The binder, an antibody Fv, covers a patch of a bacterial acyl-CoA thioesterase made mostly of loops, with short helical stretches and a little strand. Aromatic and leucine side chains lie there among many charged ones.

The target: MHEKEIEIRWRDVDSYLHVNNAVYATYLEEGREEWLGQTLGDAGSTWDYVLARVAIDFRRELRLEDEAVVVSCRLERIGNSSLTLEEQIRTRSGELAAEAEAVLVARDASSGRSRPLNERERETFERAL

The starting heavy and light chains: VH: EVQLVQSGAEVKKPGESLKISCQAFGYTYKVLISEWIRQMPGQGLEWIGLIVTTTSDTNYNENFKGQATLSADKSSSTAYLQWSSLKASDTAMYFCARISLDYETGVLNIYWGQGTMVTVSS VL: DVVMTQTPLSLPVTPGEPASISCTSGQSLLDSNGELGLHWYLQKPGQSPKLLIYKASSRASGVPDRFSGSGSGTDFTLKISRVEAEDVGVYFCSQFTKEGHTFGQGTKLEIK

In silico complex, binder last:
């Protein structure tokens, strides 16, 4: 399981010092992109993938006093052209703040259209399961 | 009861720097934000900026960027305002404030220091 | 940089009569949780400011119930139902949002 710590910034919060709900997606994206980059290594480019879907369940309000969050990312499924990820946001103390399911789709850089995972990509992601 | 105690009044000349302090006593929960506000004689309140005391993240009034610097020392519960190259127009009462929010009740408390008078004259 | 405008700037009042102060913001103060980032302070002569009203309408601890706040979005009002001699001072509205903290010009309340 990949984890990334992200500091909560003043700009992330509203007038009541809660993290804006839209910012949760930003935290998840930062964790997802780091996971993808590290998982691919030299096997591909993170630019070859687009987010097709994300569903977020909000479990706990994040607050400025929480200081930072830990975003986790785990590969759940490999499809023909897609990757399904399970993602979480937790406080430093381990309290679950959000759960998410994200779907990335491989795209052909020249056409911009979706494409099947190639053999090297599939082998790479199968090792990450 | 939170009490904020600021450093004493200062008399300065144009071009000199300023460092004033604000120490907190008596709080039983985390106080997240320290702010600085000034009031020129006979005038209203002017926000200088804030610091998130846990992360040191800052947000400044655009008019004071490059002049004001905020810092905090968590071990002594002290916030600082530094001001570079003072002008006579910086003569003011400088207040610190600290914001405490009870997330369960939504009750907001704002604690103010007594003020530090800074006089800049030649 | 949210501009906060107060009216009136000077408010002479006979003791026992009501008083009303307006505050207008240059942009909506409604945050993502449906709360208003608008606060009211009183600065009595020779003192630091003291919070009266937070979230547009919530009274701070120890504030008498003759003080009430109302408003929405960009237009806000502080009312004192019956002014007492101890209410003399300068009243400020402020916004406190991710945009920072901005104060109105102040309204000086005096006994006439």
């Amino acid at each position: 399981m990949h984890e990334k710590e992200i500091e909560i910034r003043w700009r992330d919060v509203d007038s009541y010092l809660h993290v804006n709900n839209a910012v949760y997606a930003t935290y998840l994206e930062e964790g997802r992109e780091e996971w993808l980059g590290q998982t691919l290594g030299d096997a591909g480019s993170t630019w070859d993938y687009v987010l097709a879907r994300v569903a977020i369940d909000f479990r706990r309000e994040l607050r400025l006093e929480d200081e930072a969050v830990v975003v986790s990312c785990r590969l759940e499924r490999i499809g023909n052209s897609s990757l399904t990820l399970e993602e979480q946001i937790r406080t430093r103390s381990g309290e679950l703040a959000a759960e998410a399911e994200a779907v990335l789709v491989a795209r052909d850089a020249s056409s911009g259209r979706s494409r099947p995972l190639n053999e090297r990509e599939r082998e790479t992601f199968e090792r990450a399961l | 009861e939170v009490q904020l105690v600021q450093s004493g009044a200062e008399v300065k000349k144009p071009g000199e720097s300023l460092k004033i302090s604000c120490q907190a006593f008596g709080y039983t929960y985390k106080v997240l934000i320290s702010e600085w506000i000034r009031q020129m004689p006979g005038q209203g309140l002017e926000w200088i900026g804030l610091i998130v005391t846990t992360t040191s993240d800052t947000n400044y009034n655009e008019n004071f960027k490059g002049q004001a610097t905020l810092s905090a020392d968590k071990s002594s519960s002290t916030a600082y305002l530094q001001w570079s190259s003072l002008k006579a127009s910086d003569t003011a009462m400088y207040f610190c404030a600290r914001i405490s929010l009870d997330y369960e009740t939504g009750v907001l408390n704002i604690y103010w220091g007594q003020g530090t008078m800074v006089t800049v004259s030649s | 940089d949210v501009v906060m405008t107060q009216t009136p700037l000077s408010l002479p009042v006979t003791p026992g009569e009501p008083a009303s102060i307006s505050c207008t913001s240059g942009q909506s103060l409604l945050d993502s949780n449906g709360e208003l980032g608008l606060h009211w302070y009183l600065q009595k002569p020779g003192q630091s400011p003291k919070l009266l009203i937070y979230k547009a309408s919530s009274r701070a601890s120890g504030v008498p119930d003759r003080f009430s706040g109302s408003g929405s979005g960009t237009d806000f009002t502080l009312k004192i139902s019956r002014v007492e001699a101890e209410d003399v001072g300068v009243y400020f509205c402020s916004q406190f949002t991710k945009e920072g903290h901005t104060f109105g010009q102040g309204t000086k309340l005096e006994i006439k």

Residues are numbered sequentially along each chain, not by an antibody scheme. Every structure and outcome here is a prediction, with no measured affinity behind it. Each mutant is compared with the incumbent, the best design so far.

## Heavy L50F

Heavy Leu50, in CDR-H2, rests against the target's Trp10. What does a ring do here, in L50F?

The mutant is predicted to bind about as tightly as the incumbent, which stays. Phe50 still meets Trp10, but the pose shifts and heavy Ile33 loses its packing. New contacts from heavy Asp57 and light Asp31 may compensate.

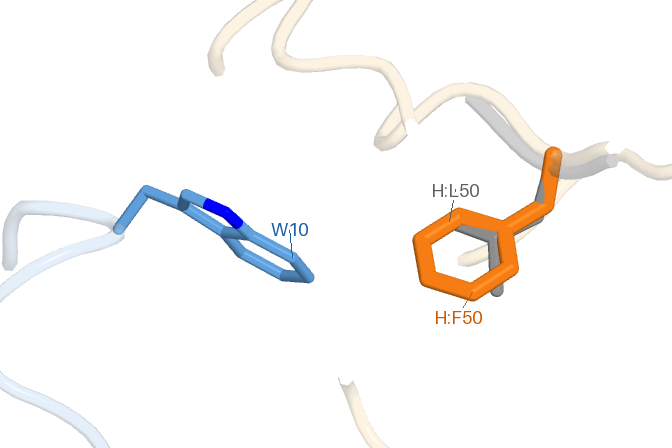
Heavy L50F by target Trp10, the old binder laid onto the new pose, with the old side chain gray, the new orange and target residues blue. Each close-up shows one of several predicted models, with close polar atoms joined by dashes; the text follows the consensus of the predictions, so the two can differ.

## Heavy L50A

What if L50A leaves only a methyl group beside the target's Trp10?

Predicted binding is weaker, and no reliable pose emerges. Alanine is probably too short to cover the indole ring.

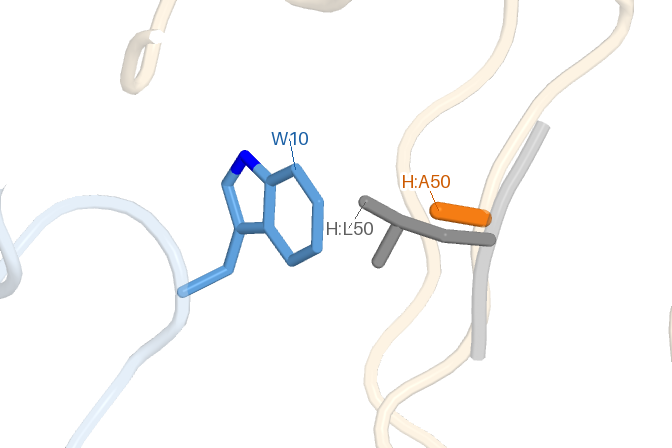
Heavy L50A with target Trp10.

## Light E35H

Light Glu35, in CDR-L1, lies against the target's Tyr16. Does E35H, trading acid for imidazole, matter?

Predicted binding is essentially unchanged. His35 also leans on Tyr16, suggesting that this contact needs no negative charge.

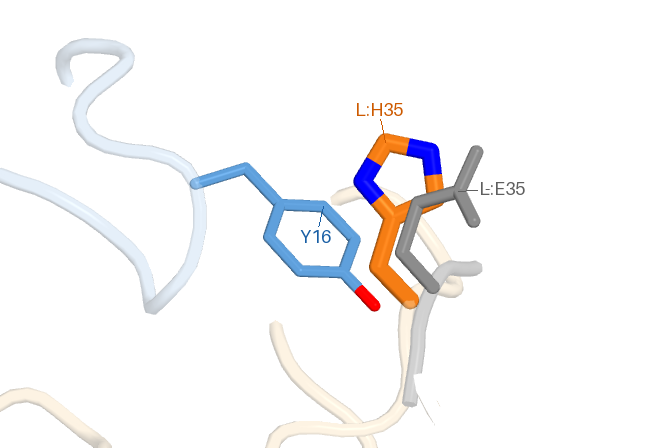
Light E35H with target Tyr16.

## Heavy G106V

Heavy Gly106, in CDR-H3, has no lasting contact with the target. What comes of adding a branched side chain with G106V?

The mutant is expected to bind much as before. Val106 makes no lasting contact either, although light Lys55 gains a backbone hydrogen bond with the target's Tyr16.

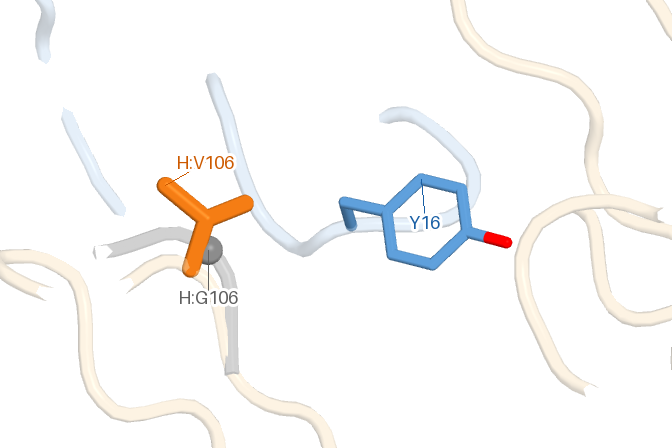
Heavy G106V with target Tyr16.

## Heavy I33F

Heavy Ile33, in CDR-H1, nestles against the target's Trp10, Leu17 and Leu64. How does the larger side chain of I33F fare?

It is predicted to bind more weakly, and its placement on the target becomes uncertain. A rigid ring may not fit the space that isoleucine fills.

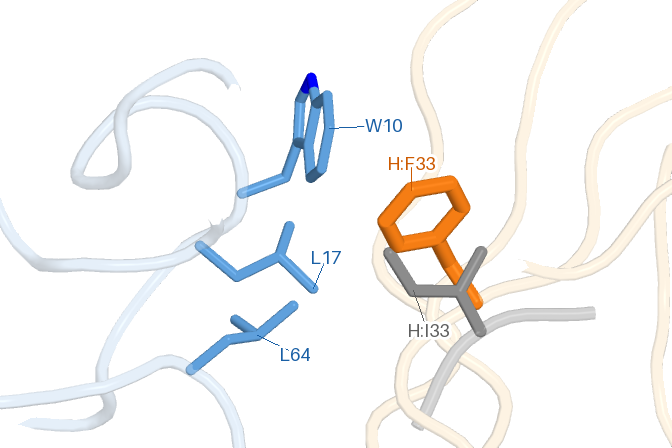
Heavy I33F with target Trp10, Leu17 and Leu64.

## Light S32N

Light Ser32, in CDR-L1, only grazes the target's Asp14 and Asn20. What does the longer amide of S32N change?

Very little, in predicted binding. Asn32 just brushes Asn20, and heavy Leu101 picks up the target's Leu17. The position seems too peripheral for this swap to count.

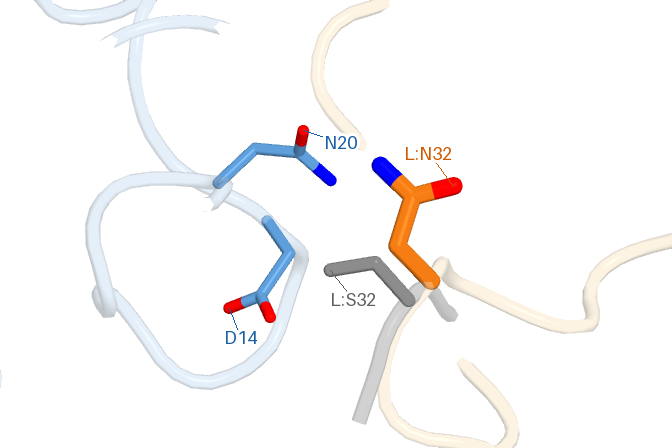
Light S32N with target Asp14 and Asn20.

## Heavy D57A

Heavy Asp57, in CDR-H2, hydrogen-bonds to the backbone of the target's Trp10. What happens when D57A removes its carboxylate?

This mutant is predicted to bind far more weakly, with no dependable pose. Alanine's side chain cannot accept a hydrogen bond, so an anchor is probably lost, along with a charge that suits the target's nearby Arg9.

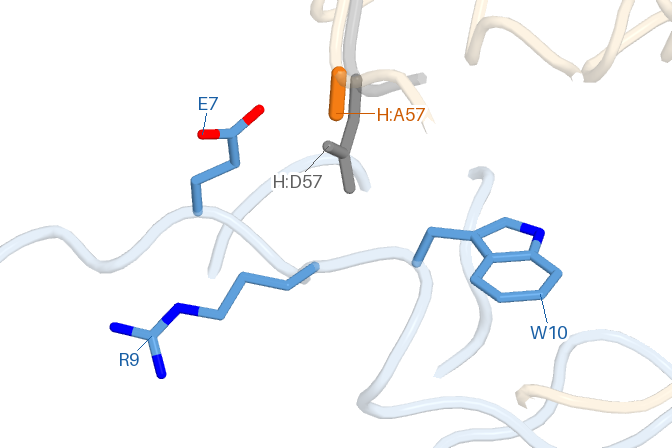
Heavy D57A with target Glu7, Arg9 and Trp10.

## Heavy I33N

Back at heavy Ile33, how do the target's Trp10, Leu17 and Leu64 receive the polar amide of I33N?

The prediction is for weaker binding, without a settled pose. An amide probably finds few partners among these greasy side chains. Together with I33F, this suggests that both shape and nonpolar character matter.

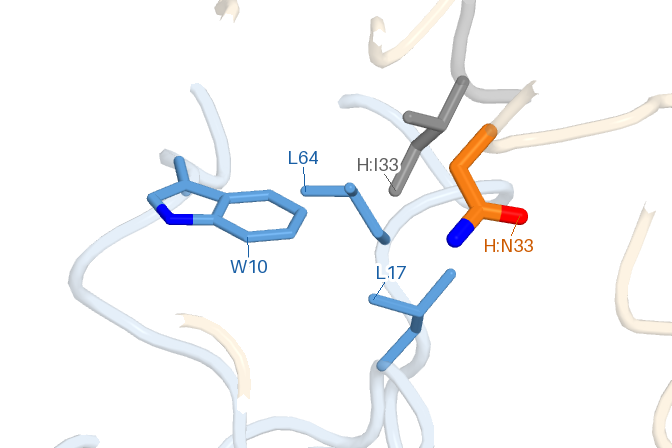
Heavy I33N with target Trp10, Leu17 and Leu64.

## Heavy L50K

Lysine offers a long carbon chain with a charged tip. What does L50K do to heavy Leu50's contact with the target's Trp10?

The mutant is predicted to bind more weakly and has no trustworthy pose. Burying the charge is probably costly. Taken together, the mutants here point to a large, nonpolar side chain.

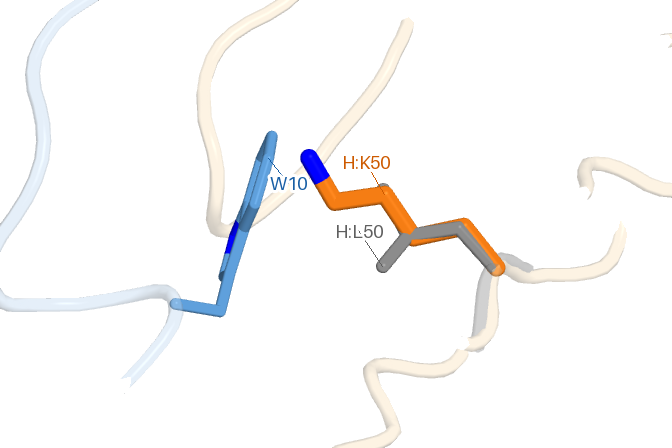
Heavy L50K with target Trp10, the mutant laid onto the earlier design's pose.

## Heavy G106Q

Heavy Gly106 stands clear of the target. What does the longer, polar reach of G106Q bring?

Predicted binding stays level. Gln106 merely skims the target's Tyr16, so like valine it seems to be tolerated at the margin.

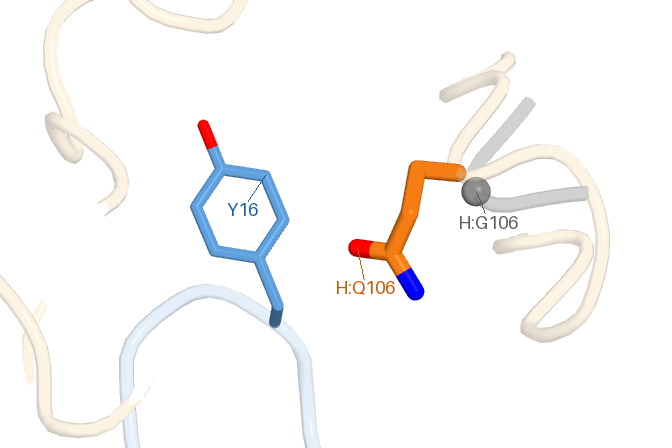
Heavy G106Q with target Tyr16.

## Light Y54V

Light Tyr54 is a framework residue with no persistent target contact. Does shrinking it with Y54V register?

The mutant is predicted to bind about equally well. Val54 also stays off the target, and light Asp31 stops packing against the target's Asp14 at no evident cost.

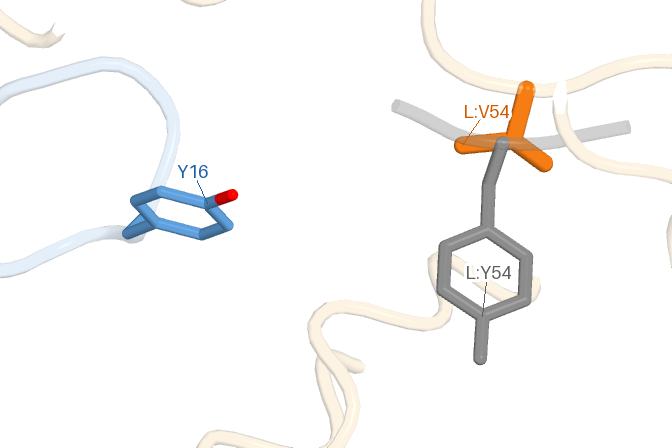
Light Y54V with target Tyr16.

## Heavy T55N

Heavy Thr55, in CDR-H2, sits against the target's Glu7 and Glu67. What follows from T55N?

The mutant is predicted to bind more tightly and becomes the incumbent. Asn55 trades that packing for a hydrogen bond to the backbone of the target's Ile8, which its amide presumably reaches better than a short hydroxyl.

Other shifts may contribute. Heavy Leu32 gains the target's Leu64, and light Lys55 and Phe96 form backbone hydrogen bonds with the target's Tyr16 and Ser15 respectively, while light Asp31 loses its bond to Ser15.

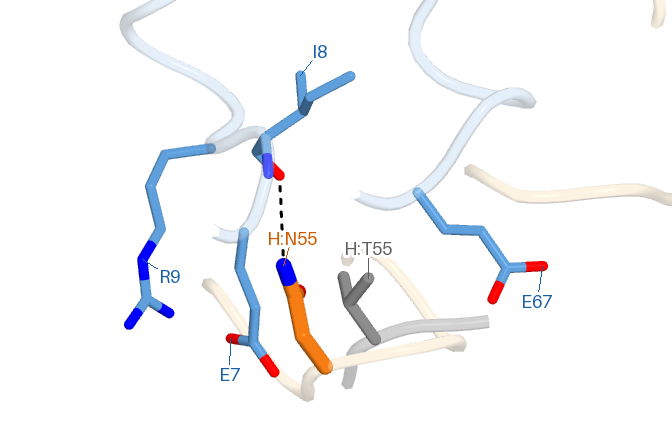
Heavy T55N with target Glu7, Ile8, Arg9 and Glu67.

## Light G37A

Light Gly37, in CDR-L1, lightly touches the target's Ser15 and Tyr16. With T55N in place, what does G37A's added methyl do?

The mutant is predicted to bind more weakly than the incumbent. Ala37 makes the same faint contacts, and light Asp31 loses its packing on the target's Asp14. That loss was harmless with Y54V, so the contacts leave this result unexplained. The loop may need glycine's backbone freedom.

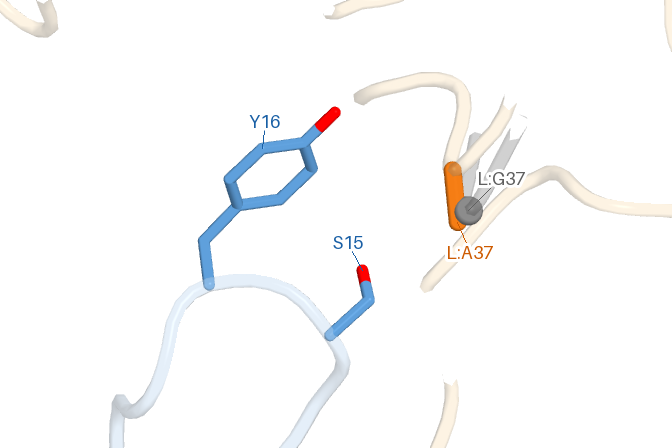
Light G37A with target Ser15 and Tyr16.

## Heavy L101Y

Heavy Leu101, in CDR-H3, lies against the target's Tyr16. What does L101Y do on the T55N background?

Predicted binding is tighter, and this mutant takes over as incumbent. Tyr101 keeps Tyr16 and extends to the target's His18, while light His39 slips off Tyr16. The broader ring probably helps by spanning both target side chains.

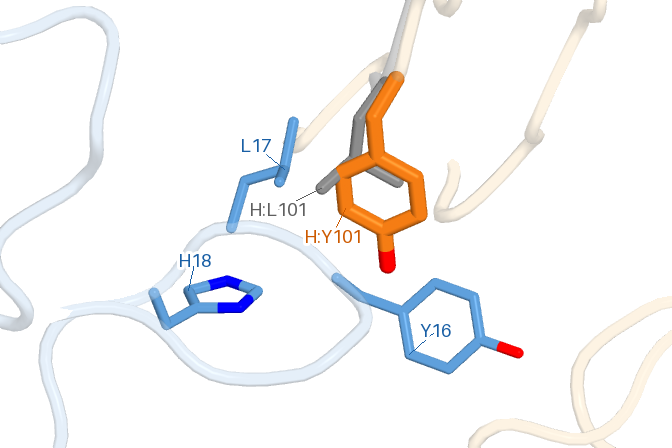
Heavy L101Y with target Tyr16, Leu17 and His18.

## What this target wants

The best design carries heavy T55N and L101Y. It is predicted to bind far more tightly than the start, though its modelled interface is only moderately certain.

Its sequences: VH: EVQLVQSGAEVKKPGESLKISCQAFGYTYKVLISEWIRQMPGQGLEWIGLIVTTNSDTNYNENFKGQATLSADKSSSTAYLQWSSLKASDTAMYFCARISYDYETGVLNIYWGQGTMVTVSS VL: DVVMTQTPLSLPVTPGEPASISCTSGQSLLDSNGELGLHWYLQKPGQSPKLLIYKASSRASGVPDRFSGSGSGTDFTLKISRVEAEDVGVYFCSQFTKEGHTFGQGTKLEIK

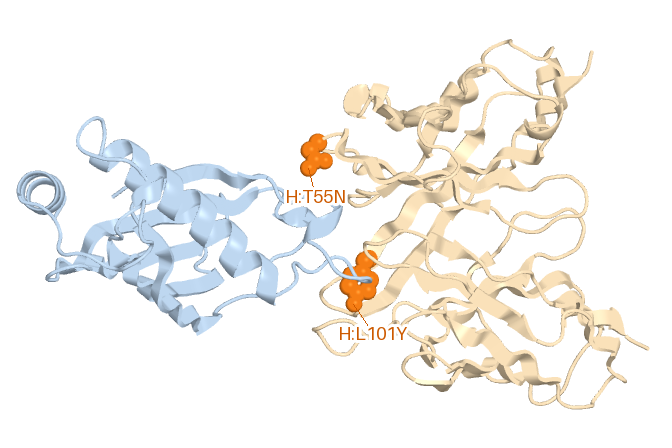
The whole final complex, target pale blue and binder pale orange, with side chains that differ from the start as orange spheres.

The predictions favor nonpolar cover for the target's Trp10, Leu17 and Leu64, with isoleucine at heavy 33 and leucine or phenylalanine at heavy 50. They favor polar groups that meet the target's backbone: heavy Asn55 at Ile8, and heavy Asp57 at Trp10, where it also forms a salt bridge with Arg9 in the best design. Tyrosine suits heavy 101, across the target's Tyr16 and His18.

Heavy Tyr103 also makes broad contact, and heavy Lys30 and Glu104 pair with the target's Glu67 and Arg63, but these positions are untested. Heavy 106 and light 32, 35 and 54 accept the mutations tried without predicted gain.

The predictions argue against removing heavy Asp57's carboxylate above all, and also against a ring or amide at heavy 33, a tiny or charged side chain at heavy 50, and alanine in place of light Gly37.